# Mutating a minibinder against a Leptospira PilZ domain protein

The target is a PilZ domain-containing protein from Leptospira, and the sequence used may be just one domain of it. Every structure and binding outcome here is predicted by computer, and none has been measured.

Target sequence: MSGSPDKQPRSHRYHPGVYADYIIQIEFGLITLHAKIGNISETGICLILNGEDLNMTESVYGSVIEKKSGKRIEFEGDIIWVGEETIDDKIRFVYGLKFREPLILTESLVLINLSLQDP

Starting binder, 64 residues: ERVRLTAEEVREFLEENFDASIRFAPDHEFELEIVPDPDGDPDTYLVKLYIDGEPQYTFRYPLQ

The starting design meets the target largely through backbone hydrogen bonds. Binder D19, S21 and R23, in and around its first strand, pair with target H34, T32 and L30. On the binder's fourth strand, Y57 rests on target F28 and I31, while T58 and F59 follow the target loop at E52 and D53.

All mutations are in the binder. Each variant is compared with the parent, the best design up to that point.

## T58V

What happens when binder T58, whose backbone bonds to target D53, becomes valine?

The modelled interface improves, and T58V is carried forward. V58 makes its backbone bond with target E52 and packs against L54 and F93. Exchanging a hydroxyl for a methyl probably suits these nonpolar neighbours while keeping a branched shape that favors strands.

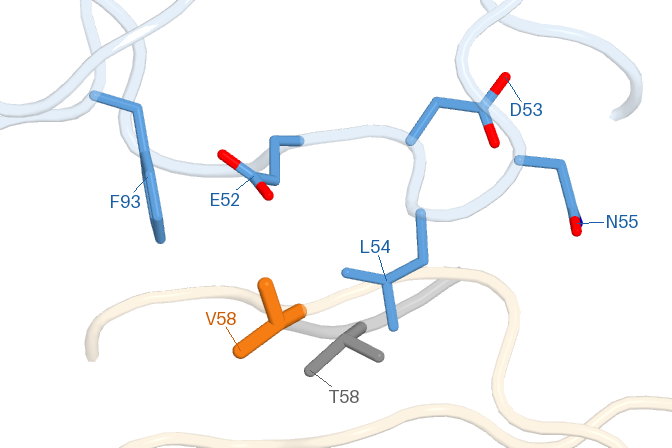
T58V near target E52, D53, L54 and F93, with the old side chain gray, the new one orange and target residues blue. Only one of the repeated predictions is pictured each time, with dashes for its possible hydrogen bonds; the text follows the consensus of the predictions, so the two can differ.

## D19S+R60G+Q64K

Binder D19 bonds to target H34, R60 forms a salt bridge with E84 and packs on I91 and F93, and Q64 lies against K90 and R92. What follows from replacing all three?

This variant underperforms in silico. S19 bonds to target H34 and N50, G60 has only a backbone bond to E52, and K64 grazes I91. Losing arginine's charge and packing is a plausible cost, though no single mutation can be blamed.

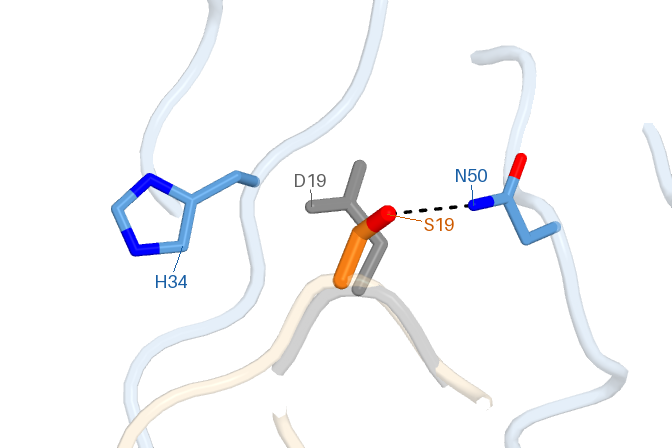
D19S near target H34 and N50, with the old binder laid onto the new pose.

## P55L+Y57H+P62R

On the binder's fourth strand, P55 grazes target L54 and N55, and P62 has no lasting contact. Y57 bonds to the backbone of target F28 and L30 and packs on F28, I31 and D53. How does changing them together fare?

It outperforms the parent in silico, so all three mutations stay. H57 sits against target F28, D53 and N55 and hydrogen-bonds to D53. R62 forms a salt bridge with target E84, while L55 makes no steady contact. The new polar pairings may help, as may removing strand prolines, which cannot donate backbone hydrogen bonds.

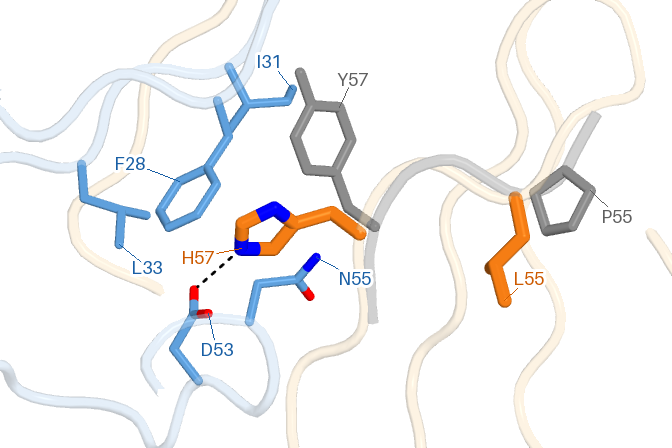
Y57H and P55L near target F28, I31, D53 and N55, with the old binder laid onto the new pose.

## S21T+R23D+Q56R

Binder S21 bonds to target T32 and H34, R23 pairs with and packs on L30, and the backbone of Q56 bonds to N55. What does this trio of mutations do?

The modelled interface deteriorates. T21 adds packing on target H34, but D23 keeps only its backbone bond to L30, and R56 hardly reaches N55. The losses may outweigh the gain.

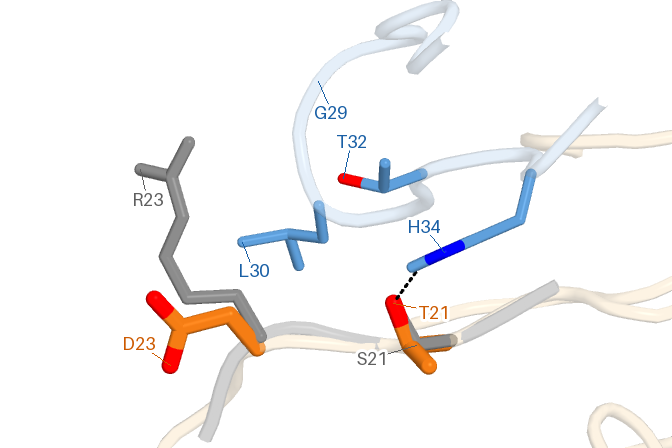
S21T and R23D beside target G29, L30, T32 and H34.

## E12A+S21T+R23D

Suppose the same mutations at binder S21 and R23, facing target L30, T32 and H34, come with E12A, at a helix position without steady target contact. What then?

The variant is about level with the parent in silico and is not kept. Again T21 gains packing on target H34 and D23 loses it on L30, while A12 stays out of contact. These effects could be cancelling.

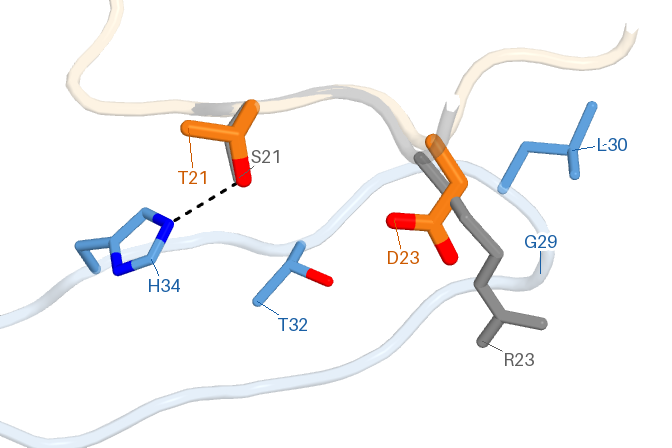
S21T and R23D with target G29, L30, T32 and H34.

## E1G+A7P+R11Q

Binder E1 is at the chain's start, A7 and R11 are in the helix, and none steadily touches the target. What comes of mutating them?

The modelled interface improves, making this the new parent. The new residues make no steady contact either, and binder I22 even loses its packing on target L30 and I31. The contacts do not explain the gain.

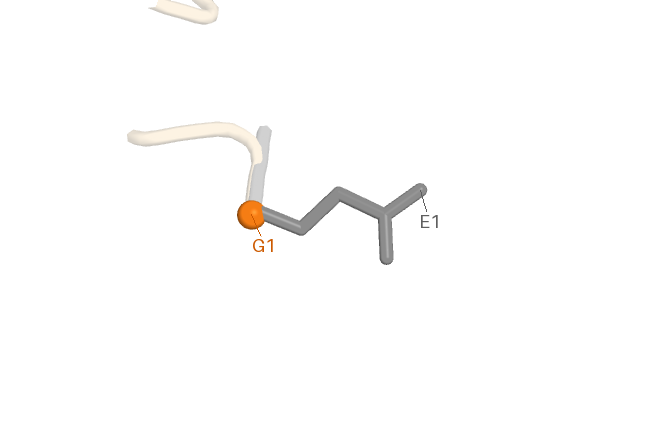
E1G, with no target residue close enough to be drawn.

## S21T+R23D+P26D

Binder S21 still bonds to target T32 and H34, and R23 still lies on L30. How do their mutations fare alongside P26D, at a loop position with no steady contact?

The variant underperforms badly in silico. T21 packs on target H34, D23 loses packing on L30, and D26 finds no partner. Farther away, binder H57 lets go of target D53 and N55, suggesting that the disturbance spreads across the interface.

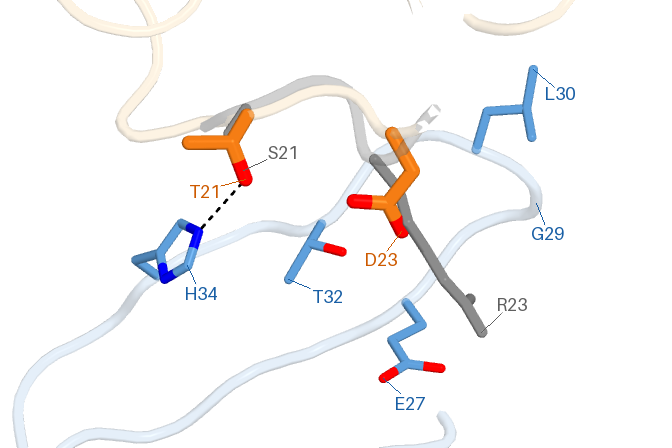
S21T and R23D near target E27, G29, L30, T32 and H34.

## R23D+Q56R

What if only binder R23, on target L30, and Q56, just brushing target N55, are replaced?

The modelled interface deteriorates. Yet D23 keeps both the backbone bond and the packing with target L30, and R56 gains a backbone bond to N55. These contacts offer no clear reason for the decline.

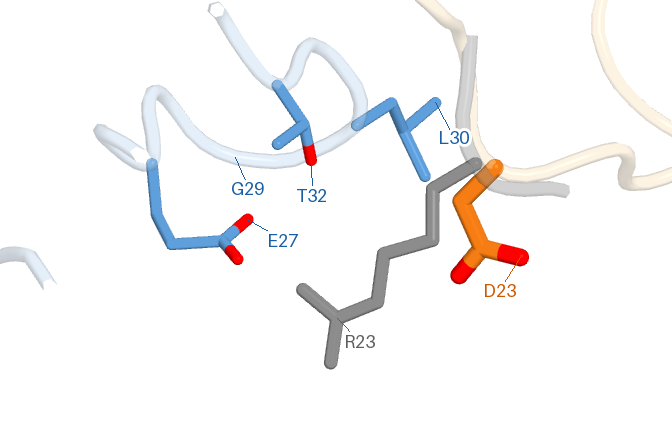
R23D near target E27, G29, L30 and T32.

## Q56R

And what does Q56R do alone, at this fourth-strand position that only brushes target N55?

Here the modelled interface deteriorates sharply. R56 bonds through its backbone to target N55, and binder R23, R60 and R62 gain packing. However, binder D19 loses its bond to the backbone of target N50, S21 its bond to H34, and binder L49 its packing on I31. The arginine may act indirectly by altering the fit. Since the decline is milder with R23D present, the effects evidently do not simply add.

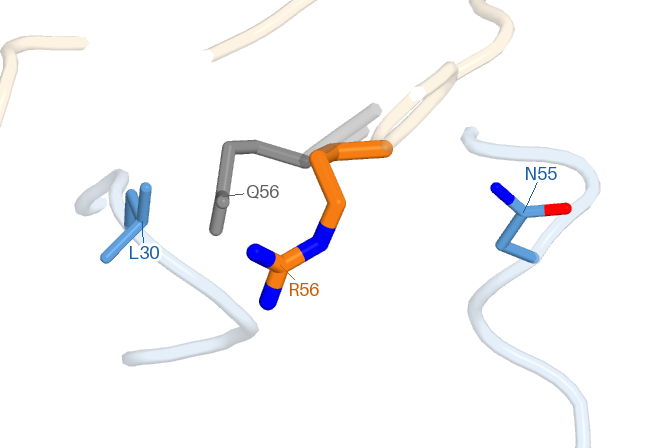
Q56R near target L30 and N55.

## N17D+D19Y+R62T

Binder N17 grazes target G51, D19 pairs with H34 and hydrogen-bonds to N50, and R62 forms the salt bridge with E84. How does the design respond to these three mutations?

It underperforms in silico by a wide margin. Y19 packs on target I23, H34 and N50 but loses the hydrogen bonds to N50. T62 has no steady contact, and D17 only skims target N50. Added bulk apparently fails to make up for the lost polar pairings.

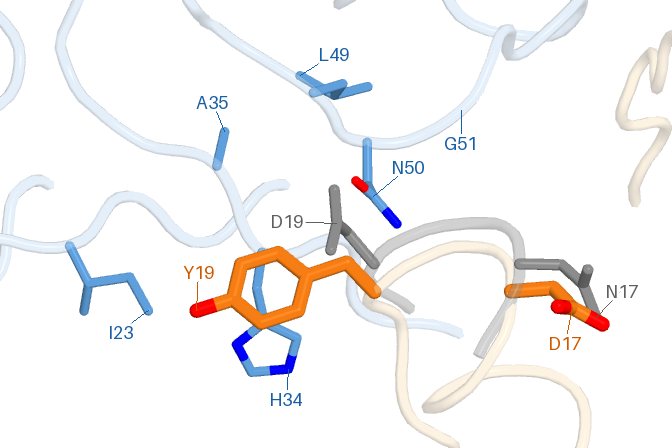
D19Y and N17D near target I23, H34, L49, N50 and G51.

## R23L+H28D+H57F

Binder R23 and H28 both rest on target L30, while H57 packs among F28, I31, D53 and N55 and bonds to D53. What is the effect of replacing them?

The variant underperforms in silico. L23 preserves the contacts with target L30, but D28 loses its hold. F57 packs on target L30 and I31 and leaves D53, to which its ring cannot donate a hydrogen bond. Either loss could contribute.

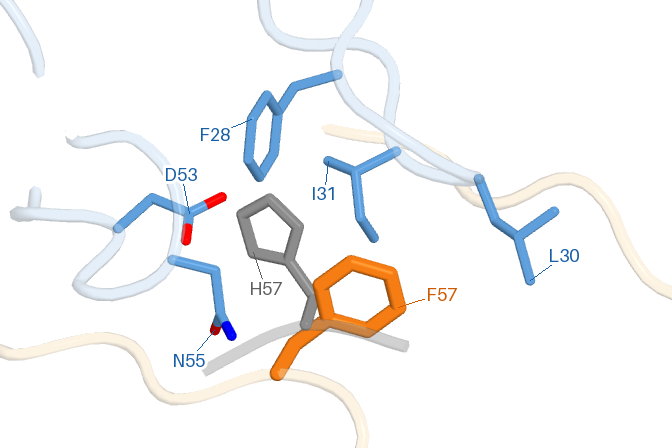
H57F among target F28, L30, I31, D53 and N55.

## S21A+R60Q+Q64W

Binder S21 bonds to target T32 and H34, and Q64 grazes I91. R60 now has a backbone bond and salt bridge with target E52 and packs on E52 and L54. Where do these mutations lead?

The modelled interface deteriorates severely. No reliable pose emerges, so new contacts cannot be described. Removing the hydroxyl at 21 and the charge at 60 may loosen both binder strands, and the bulky tryptophan could also contribute.

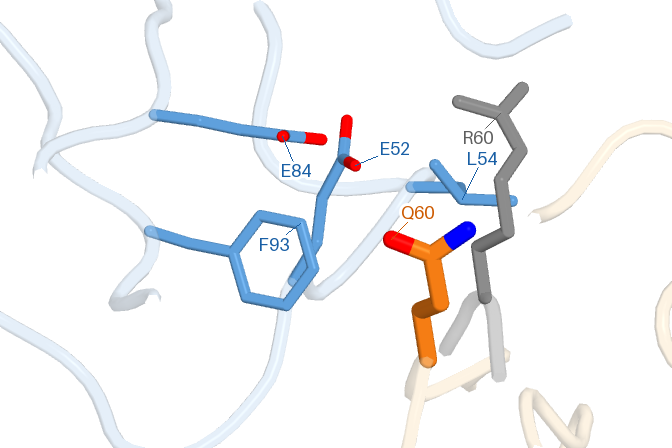
R60Q near target E52, L54, E84 and F93.

## S21T+P26D

What happens when binder S21, bonded to target T32 and H34, and the noncontacting P26 are mutated with R23 left in place?

This pair outperforms the parent in silico and is carried forward. T21 keeps serine's bonds and adds packing on target H34, plausibly through its extra methyl. D26 has no steady contact. Binder I22 regains target L30 and I31, although R23 stops packing on L30.

The earlier S21T+R23D+P26D variant differs only by R23D, so that mutation accounts for its large decline in this background. R23D is not equally costly in every combination.

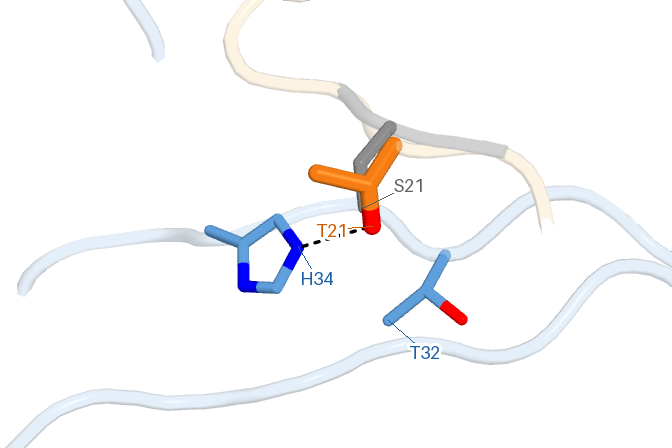
S21T beside target T32 and H34.

## T21K+H57L+F59Y

Binder T21 holds target T32 and H34, H57 spans F28, I31, D53 and N55, and F59 packs on D53. How does this set of replacements fare?

The modelled interface deteriorates greatly, and the pose shifts. K21 retains only the backbone bond to target T32, L57 touches only D53, and Y59 skims N50 and G51. Binder D19 also loses target N50. Removing the side-chain hydrogen bonds at both 21 and 57 may let the binder slide.

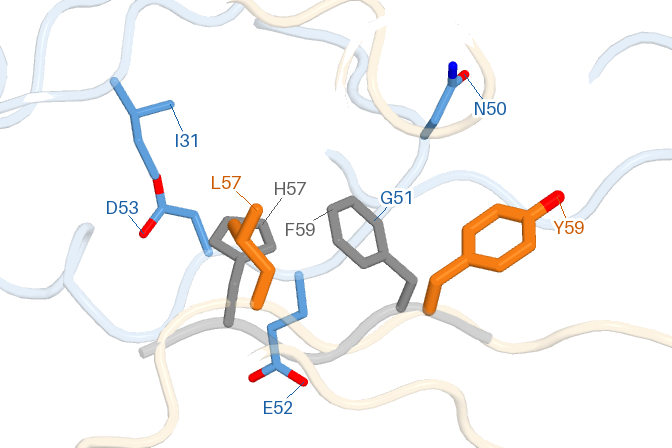
H57L and F59Y near target I31, N50, G51, E52 and D53, with the old binder laid onto the new pose.

## F59H

What about changing only binder F59, which lies against target D53, to histidine?

The variant underperforms in silico. H59 packs on target G51 and E52 and bonds to the E52 backbone. Meanwhile binder H57 loses target F28, and R62 loses its salt bridge with E84. The polar ring seems to gain a local bond at the expense of the fit along the strand.

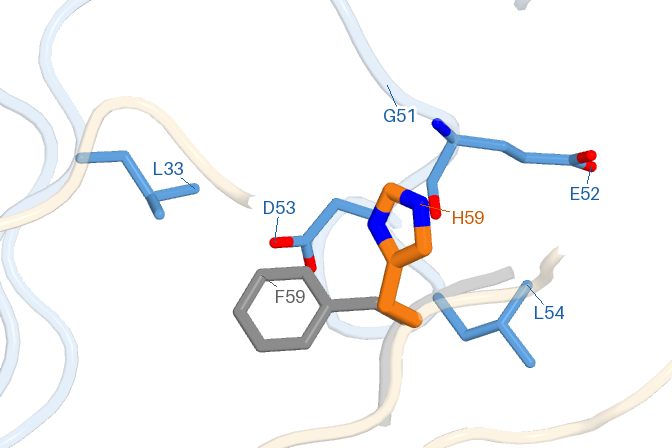
F59H near target L33, G51, E52, D53 and L54.

## R62Q

Binder R62 forms a salt bridge with target E84. What does a neutral glutamine do there?

The modelled interface deteriorates. Q62 packs on target I91 but cannot form the salt bridge, and binder D19 loses its contacts with target N50. This single mutation suggests that arginine's charge and reach help hold the binder in place.

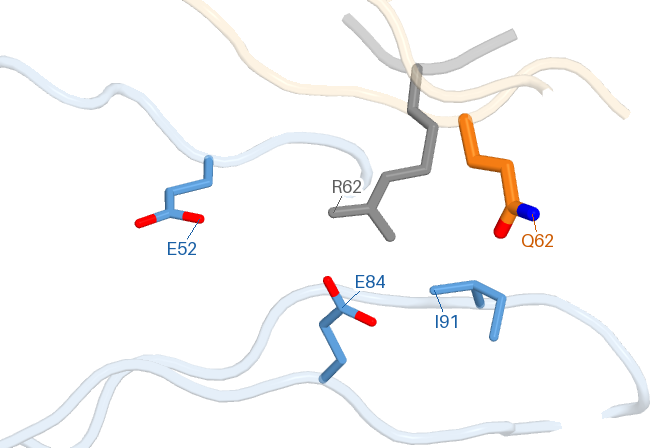
R62Q near target E52, E84 and I91.

## F24M+L46I+H57Q

Binder F24 and L46 only graze target L30 and L54, respectively, while H57 packs on F28, I31, D53 and N55 and bonds to D53. What do these three mutations bring?

The modelled interface is essentially unchanged, and the parent stays. M24 and I46 remain peripheral, and Q57 reproduces histidine's contacts, including the bond to target D53. Glutamine has similar reach and can also donate a hydrogen bond, which probably lets it stand in.

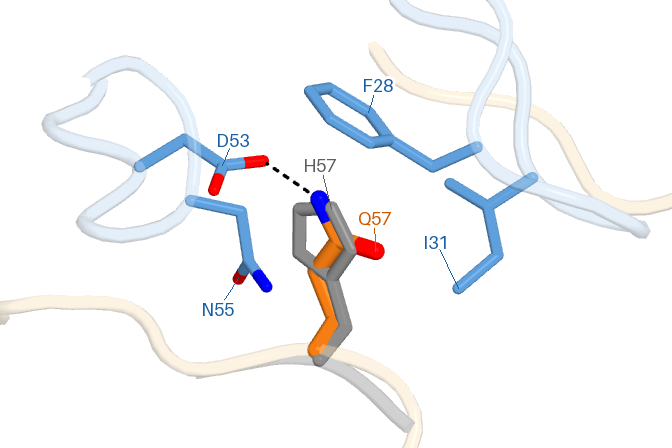
H57Q among target F28, I31, D53 and N55.

## H57S

How does serine fare in place of binder H57, in the same site between target F28, I31, D53 and N55?

It falls far below the parent in silico. S57 scarcely touches those residues and makes no bond to target D53. Binder D19 also loses its bond to the backbone of target N50, and T21 its bond to H34. Serine is polar but probably too short to fill the site.

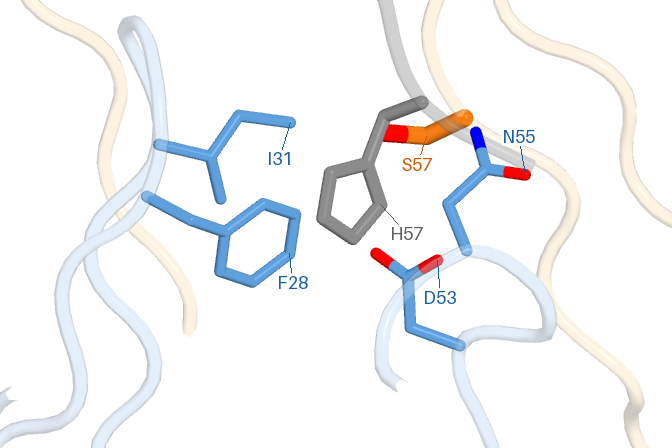
H57S near target F28, I31, D53 and N55.

## The final design

The best design is the S21T+P26D variant, which combines E1G+A7P+R11Q+S21T+P26D+P55L+Y57H+T58V+P62R. It far outperforms the starting design in silico, and its interface is predicted with confidence.

Final binder: GRVRLTPEEVQEFLEENFDATIRFADDHEFELEIVPDPDGDPDTYLVKLYIDGELQHVFRYRLQ

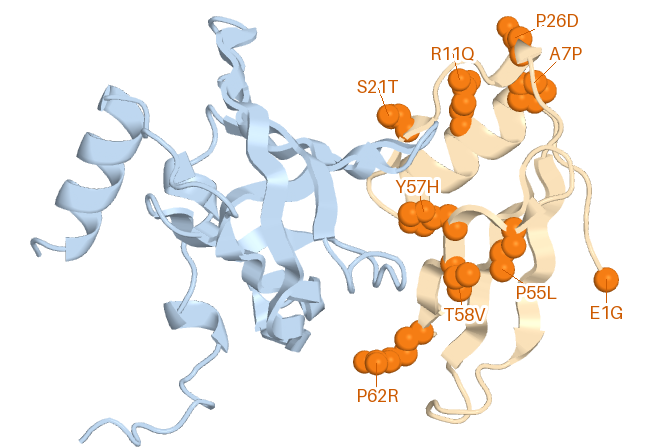
The final complex, with the target pale blue, the binder pale orange and side chains that differ from the start shown as orange spheres.

## What this target wants from a binder

The predictions favor backbone pairing along two stretches of the target: binder 19, 21 and 23 with target H34, T32 and L30, and binder 58 and 60 with target L54 and E52.

Along the first stretch, they favor aspartate at 19 to bond with target N50, a small hydroxyl side chain such as threonine at 21 for H34, and arginine over aspartate at 23. Binder I22, L49 and I51 supply nonpolar cover for target L30 and I31.

Along the second, position 57 appears to need a hydrogen-bond donor long enough to reach target D53 while packing on F28 and I31, such as histidine or glutamine. Valine at 58 suits target L54, and phenylalanine at 59 lies against D53. Arginines at 60 and 62 meet the acidic target residues E52 and E84.

The clearest things to avoid, each predicted to be worse as a single mutation, are arginine at 56, serine at 57, histidine at 59 and glutamine at 62. Support for the choices at 19, 21 and 60 is less direct, because those positions change only in combination with others.